User: The target is phosphomethylpyrimidine kinase from a candidate division WOR-3 bacterium: MEVFMSESDAVIQKLNQAVQLIESCAELVLLVPEVRTNIVFALPDASTPADVAAVDGRITVVNNRPKAAGPVRFGASDHLARFVLELRRFAPAVRSAVNFRWNERIRKVVEKWAGQHGFRIGIIDRSREPKELLGKDRMSVPWKVEQVLQSTGGIVPEVVSETSGWGKEPMFILLGPEPVVVAQRLVDIARIYHQSA

The starting binder is a nanobody: QVQLVESGGGLVQAGGSLRLSCAASGSDFEKYNAGWYRQAPGKQRELVAAISSKDKAFYADSVKGRFTISRDNAKNTVYLQMNSLKPGDTAVYYCNLVQYTEQGAIQYWGQGTQVTVSS

The two are predicted to dock like this:
């Protein structure tokens, strides 16, 4: 008799595996941003943030190691989940994302790594955000996706760089079909960064 | 394994209209995103319009309100309706399909069709 696993249980299980991979990578400490890292995984038919699993409390740093602050659960991300949901209108295979720290040293590593893989980097320059959207993060998501698509010539990229927001921490976001894929890419970037330091 | 053939280009006066077609050979057309790009002499290739496998369209700012991208999955064809043409729209127009894979996005290109807009 086969054990039957729901799609929700499979999403939770796969996201837990990716979180374990992140937590096992000490090199990631320098890439965890002040707002913390989160990783999301959407159900195949996800339409709202309630259909997207993430880490409750995000991933922070404890004892010089990445550490999930709480369990994986549905509805534990708003902005990153909405960003994935909007991108999926253009690339349904994109179901997962993870954010990490942006600075000039990390940017150089990301650009080299992306170039070696033939990956595209989408650009969100928040200095160009319309004034009526400022302070309305949920309403800015469609604008952000439009900026990404403009910057890549209409292709949903593997990496997004978001900068120039007043009072907003700059951020990289990795995009992919499953959380282990984006988590492994983050681990790879962190290890390259560690070696180049 | 995908081949793309553009048609419908030509010479047109400013203010006129043209409809470009791109016929795709191969399987799984309905699963690809499609797009139109253009390249004028001495310039880089730029996006004109894209349409997702779920019919979500995206346009370059320079063509919004004048151009319409559409697709017909039964005919394996993507279209670009170009209205209110300007001399600045003169370029070679390329059809593009995008396949999103676990290893990244793969692009397939046509050979292009010339559009010339006279003043």
């Amino acid at each position: 008799m086969e054990v039957f696993m729901s799609e929700s249980d499979a999403v939770i299980q796969k996201l837990n595996q990716a979180v374990q991979l992140i937590e096992s990578c000490a090199e990631l400490v320098l890439l965890v941003p002040e707002v913390r890292t989160n990783i999301v995984f959407a159900l195949p038919d996800a339409s709202t943030p309630a259909d997207v699993a993430a880490v409750d409390g995000r991933i922070t740093v404890v004892n010089n190691r990445p550490k999930a602050a709480g369990p994986v659960r549905f509805g534990a991300s708003d902005h990153l989940a909405r960003f994935v949901l909007e991108l999926r209108r253009f690339a349904p295979a994109v179901r997962s994302a993870v954010n990490f720290r942006w600075n000039e040293r990390i940017r150089k590593v990301v650009e080299k790594w992306a170039g070696q893989h033939g990956f595209r980097i989408g650009i969100i320059d928040r200095s160009r955000e319309p004034k009526e959207l400022l302070g309305k993060d949920r309403m800015s998501v469609p604008w952000k996706v439009e900026q990404v698509l403009q910057s890549t010539g209409g292709i949903v990229p593997e990496v997004v760089s978001e900068t120039s927001g007043w009072g907003k921490e700059p951020m990289f976001i990795l995009l992919g079909p499953e959380p282990v894929v984006v988590a492994q890419r983050l681990v790879d970037i962190a290890r390259i960064y560690h070696q180049s330091a | 394994q995908v081949q793309l053939v553009e048609s419908g280009g030509g010479l047109v006066q400013a203010g006129g209209s043209l409809r470009l077609s791109c016929a795709a050979s191969g399987s799984d057309f309905e699963k690809y995103n499609a797009g139109w790009y253009r390249q004028a002499p001495g310039k880089q290739r730029e996006l004109v319009a894209a349409i997702s496998s779920k019919d979500k369209a995206f346009y370059a700012d320079s063509v919004k309100g004048r151009f319409t991208i559409s697709r017909d999955n039964a005919k394996n064809t993507v279209y670009l309706q170009m209205n209110s043409l300007k001399p600045g729209d003169t370029a070679v127009y390329y059809c593009n399909l995008v396949q999103y894979t676990e290893q990244g996005a793969i692009q397939y290109w046509g050979q292009g069709t010339q559009v010339t807009v006279s003043s």

Where does it sit?

Expert: All structures and binding changes here are computed predictions, not measurements. Numbering runs sequentially along each chain, without an antibody scheme.

The binder's N33 in CDR1 and S52 in CDR2 hydrogen-bond to the backbone of target F90 and R89, respectively. Its F58 lies against target helix residues E146, L149 and Q150, and framework K64 forms a salt bridge with that E146. Framework Y37 and L47, with V98, Y100 and Q107 of CDR3, cover the target loop from G153 to V156.

User: With this as the template, is the variant with E to T at position 102 going to bind the target worse?

Expert: No, it is predicted to bind about equally, so the template stays. This CDR3 residue hydrogen-bonds to target R185 through its backbone, which threonine does too. An added contact with target P177 brings no evident benefit.

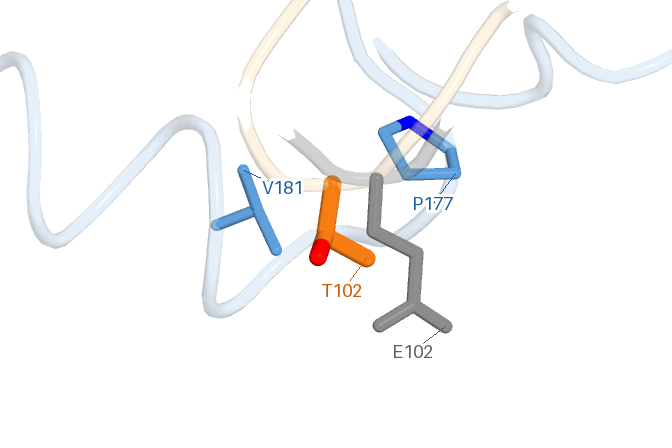
E to T at position 102, with the old side chain gray, the new one orange, and target P177 and V181 blue. Throughout, dashed lines are the polar contacts of just the one model drawn; the discussion ignores those that don't recur across predictions.

User: Does S to R at position 53 weaken or strengthen the binder's grip?

Expert: It greatly weakens the predicted grip, and S53 stays. The serine, in CDR2, only grazes target P92, while the variant cannot be placed reliably on the target. A long, charged arginine may not fit there, though no contacts are available to confirm that.

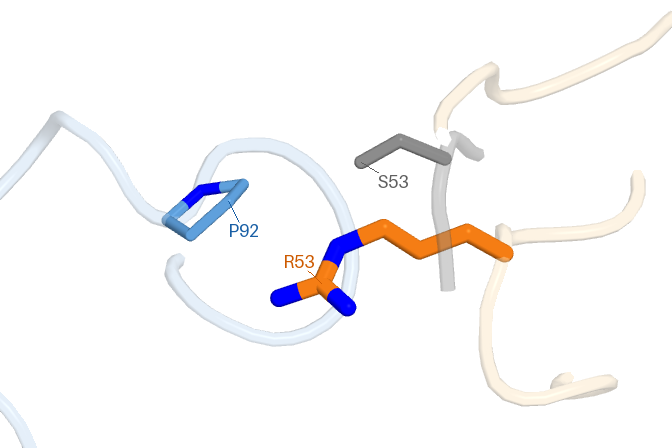
S to R at position 53, beside target P92.

User: What consequence do Y to V at position 100 and G to P at position 104 have for binding?

Expert: Predicted binding becomes much weaker, and neither mutation is kept. In the template, Y100 rests against target A91, I155 and V156 and hydrogen-bonds to the V156 backbone, while G104 brushes target E158. The variant has no dependable binding position. Valine lacks tyrosine's reach and hydroxyl, and proline restricts the CDR3 backbone, so either could be responsible.

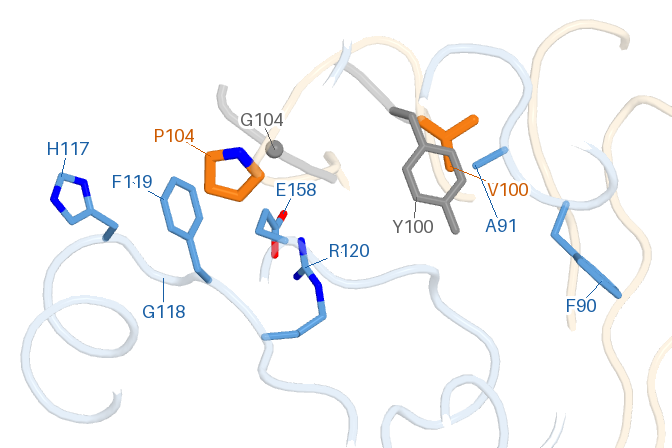
Y to V at position 100 and G to P at position 104, laid onto the template's pose near target F90, A91, F119 and E158.

User: Y to M at position 100 with A to Q at position 105: good idea or bad idea?

Expert: Bad idea; modelled binding drops sharply, and the template stands. Methionine cannot replace tyrosine's hydrogen bond to target V156. The binder's A105 bonds to target E158 through its backbone, which glutamine could in principle preserve, but the variant's placement is too uncertain to tell.

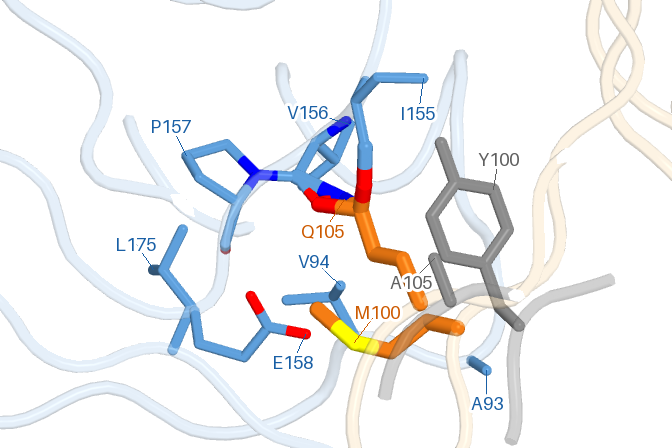
Y to M at position 100 and A to Q at position 105, with target I155, V156 and E158.

User: Is the variant with E to S at position 30 and K to A at position 56 going to bind worse?

Expert: No, it is predicted to bind better, and it becomes the template. Binder position 30 has no stable target contact before or after. The binder's K56 holds a positive charge close to target R89, whereas alanine touches both R89 and F90 without that charge. Relief of repulsion is a plausible reason, although binder K54 now sits near the like-charged target R88, and the two mutations are not tested separately.

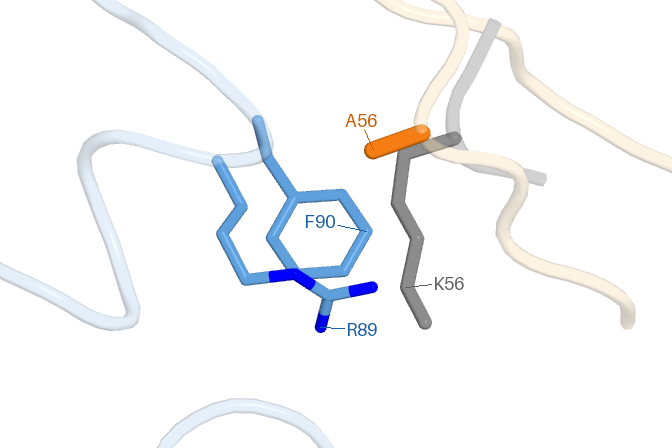
K to A at position 56, with target R89 and F90.

User: Does F to Y at position 58 loosen or tighten the grip?

Expert: It loosens the computed grip considerably, so F58 stays. Phenylalanine in this CDR2 position contacts target F90, E146, L149 and Q150, and tyrosine keeps all but Q150. Nearby, binder K54 moves away from target R88 and P92, and binder A56 loses target F90. The added hydroxyl may suit this partly greasy patch poorly and displace CDR2.

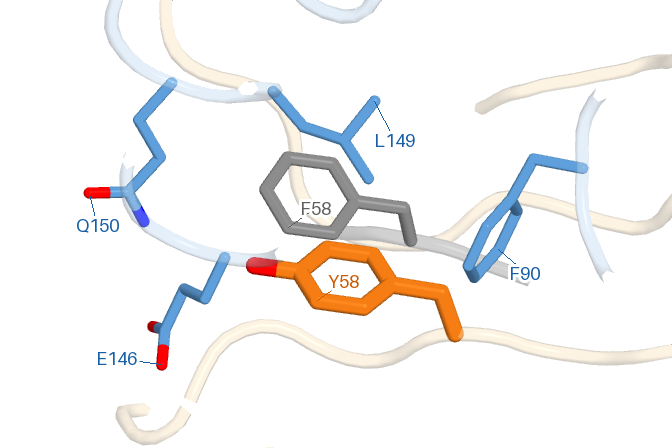
F to Y at position 58, among target F90, E146, L149 and Q150.

User: What happens to binding with A to L at position 56 and F to T at position 58?

Expert: It is predicted to become far weaker, and both are dropped. Leucine at 56 touches target R89 and F90 just as alanine does, but threonine at 58 only skims target E146 and L149. Binder K54 again loses target P92. Threonine is probably too small and polar to cover the patch, though the leucine may contribute to the loss.

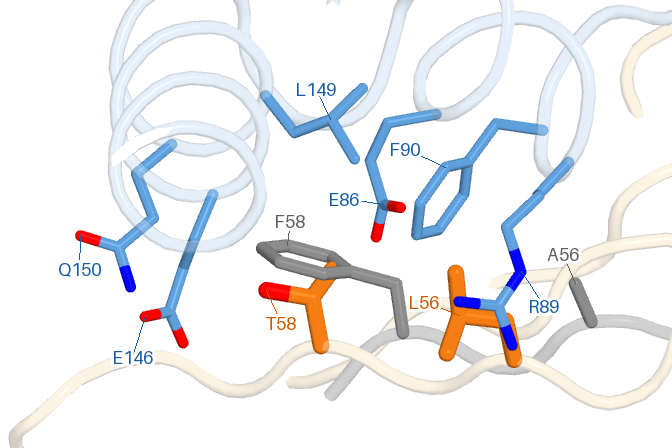
A to L at position 56 and F to T at position 58, with target R89, F90, E146 and L149.

User: S to H at position 52 plus G to V at position 104: good or bad for binding?

Expert: Bad; expected affinity falls steeply, and the template is unchanged. The binder's S52 tucks against target F90 and bonds to the R89 backbone, while its G104 lightly touches target F119 and E158. No trustworthy arrangement emerges for the variant. Histidine could crowd the serine's niche, or valine could distort CDR3.

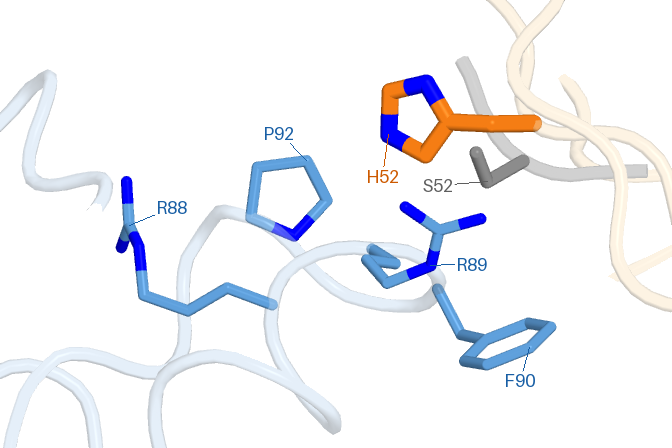
S to H at position 52, near target R88, R89, F90 and P92.

User: Is Y to M at position 100, on its own, going to make binding worse?

Expert: Yes, far worse in the prediction, so Y100 stays. The binder no longer has a reliable placement, and this time the loss belongs to one mutation. Methionine is hydrophobic, but that seems insufficient to replace a side chain that both covers target A91 and donates a hydrogen bond to the target's V156 backbone.

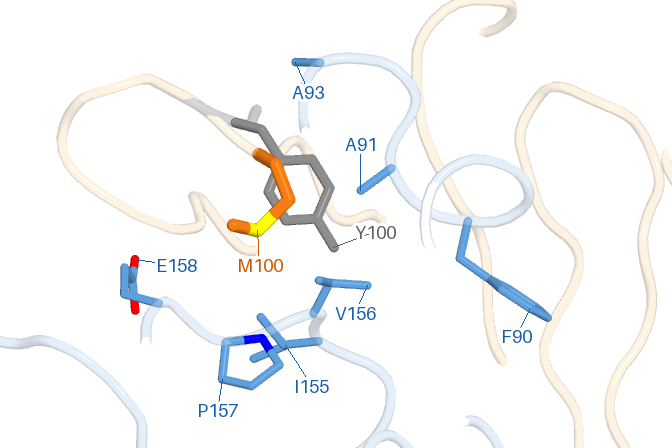
Y to M at position 100, with target A91, I155 and V156.

User: Do K to R at position 54 and Y to F at position 100 weaken or strengthen the grip?

Expert: They weaken the modelled grip severely, and neither carries forward. In the template, K54 touches target P92 and lies near target R88; the variant's contacts cannot be read with confidence. Arginine keeps the positive charge, while phenylalanine keeps the ring but lacks the hydroxyl. That again suggests the bond to target V156 matters, although the mutation at 54 could share the blame.

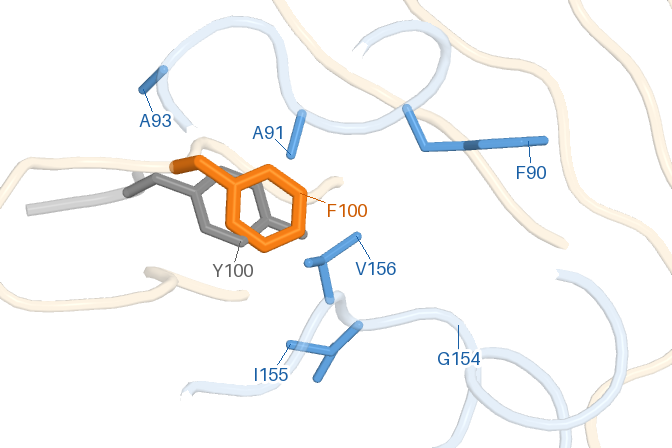
Y to F at position 100, with target F90, A91, I155 and V156.

User: What consequence does F to L at position 58 have?

Expert: Predicted binding becomes stronger, and L58 joins S30 and A56 in the template. Leucine retains target F90, E146 and L149 and gives up Q150, which now hydrogen-bonds to the backbone of binder Y59. Like-charge pairings also disappear, between binder K54 and target R88 and between binder E102 and target E178, as does E102's contact with target P177. Compared with tyrosine and threonine, leucine seems to offer enough nonpolar bulk to cover the patch while letting the neighboring backbone settle in.

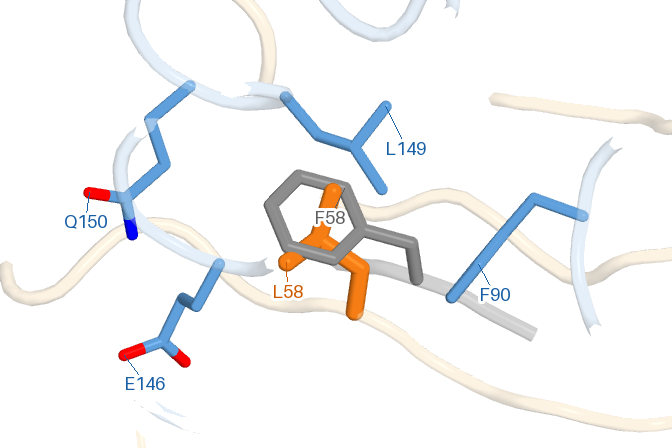
F to L at position 58, among target F90, E146, L149 and Q150.

User: N to D at position 33 and S to A at position 52: good idea or bad?

Expert: Bad idea; computed binding drops a long way, so N33 and S52 remain. Both new residues touch target F90, but the hydrogen bonds to the target backbone at F90 and R89 are gone. Binder L58 also loses target F90, and binder Y59 its bond to target Q150. Neither a charged aspartate nor an alanine side chain can donate to a backbone carbonyl, which is a likely explanation, though their separate costs are unknown.

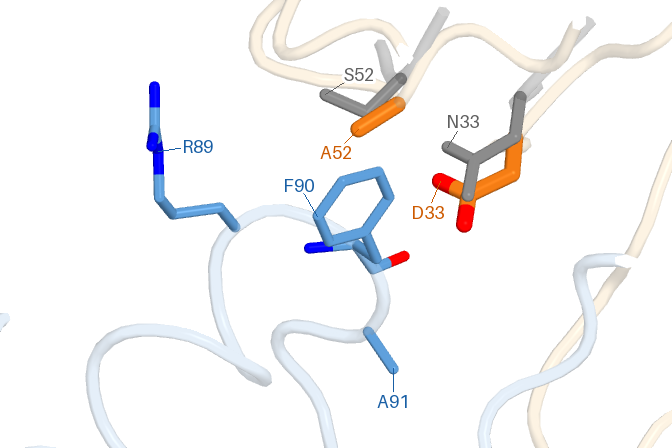
N to D at position 33 and S to A at position 52, with target R89, F90 and A91.

User: Will the variant with N to L at position 33 and K to W at position 54 bind worse?

Expert: Yes, it is expected to bind much worse, and the template holds. The binder's N33 bonds to the backbone of target F90, and its K54 now only grazes target R89. Leucine cannot make that bond, and tryptophan adds considerable bulk. With no credible placement for the variant, either explanation is tentative.

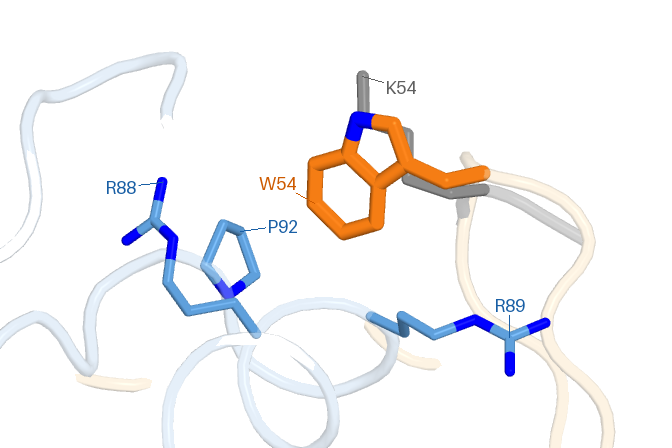
K to W at position 54, near target R88, R89 and P92.

User: Do Y to F at position 59 and Y to R at position 100 weaken or strengthen the grip?

Expert: Neither; the predicted grip is essentially unchanged, and the template keeps both tyrosines. Position 59 bonds to target Q150 through its backbone, so phenylalanine preserves the link. Arginine at 100 keeps the contact with target A91 and the bond to the V156 backbone, and adds a salt bridge to target E158. Elsewhere, binder V98 loses target I155 and binder E102 regains target P177. This suggests that position 100 needs reach and a hydrogen-bond donor, a combination that valine, methionine and phenylalanine lack.

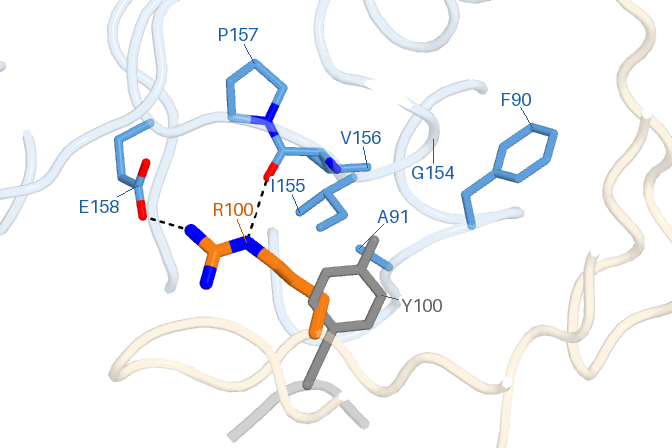
Y to R at position 100, with target A91, V156 and E158.

User: What do A to I at position 57 and E to T at position 102 do to binding?

Expert: Modelled binding becomes stronger, and both enter the template. Position 57 only brushes target F90 with either side chain, and position 102 has no persistent target contact before or after. These contacts do not explain the gain. The same mutation at 102 makes little difference in the starting design, which hints at isoleucine without isolating it.

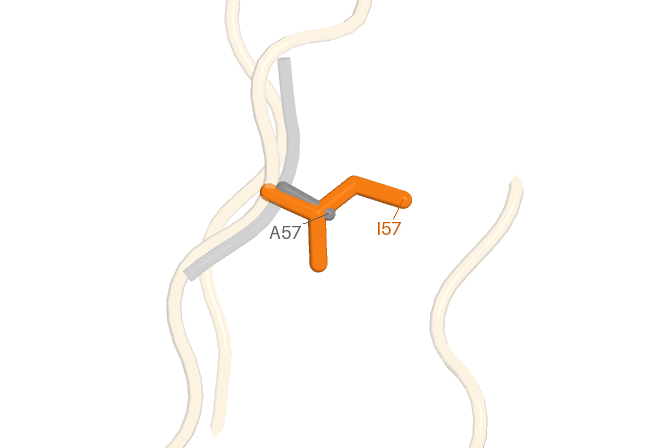
A to I at position 57, with no target residue close enough to be drawn.

User: Which design comes out best overall?

Expert: The current template does: QVQLVESGGGLVQAGGSLRLSCAASGSDFSKYNAGWYRQAPGKQRELVAAISSKDAILYADSVKGRFTISRDNAKNTVYLQMNSLKPGDTAVYYCNLVQYTTQGAIQYWGQGTQVTVSS

It carries S30, A56, I57, L58 and T102. It is predicted to bind far better than the starting design, with a confidently modelled interface.

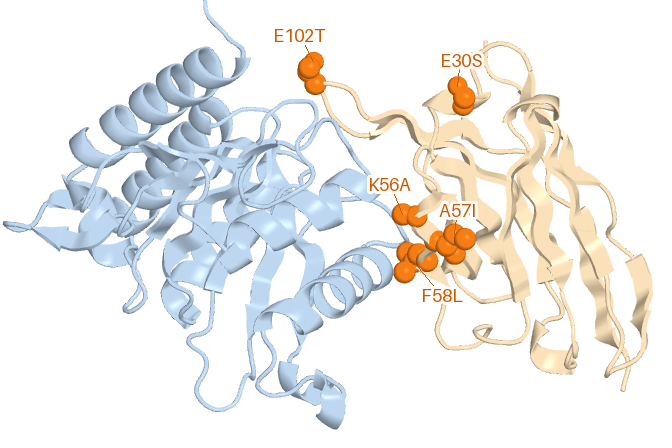
The whole final complex, with the target pale blue, the binder pale orange, and side chains that differ from the start as orange spheres.

User: What does this target want from a binder?

Expert: The predictions favor side chains that hydrogen-bond to its exposed backbone: binder N33 to target F90, a small S52 to target R89, and a long donor at 100 to target V156. Tyrosine serves there, and arginine appears tolerated.

They also favor a medium-sized hydrophobic residue at 58, with leucine the best of those tried, against target F90, E146 and L149. An uncharged residue at 56 probably suits the neighboring target R89. Around this core, binder Y37 and L47 meet target G153, V98 and Q107 meet target I155, D61 and the Y59 backbone bond to target Q150, and K64 pairs with target E146, though the importance of these contacts is largely untested.

The predictions argue against removing the donors at 33, 52 or 100, placing tyrosine or threonine at 58, or putting arginine at 53. Added bulk at 52, 54 or 104 also deserves caution, although that evidence comes only from paired mutations.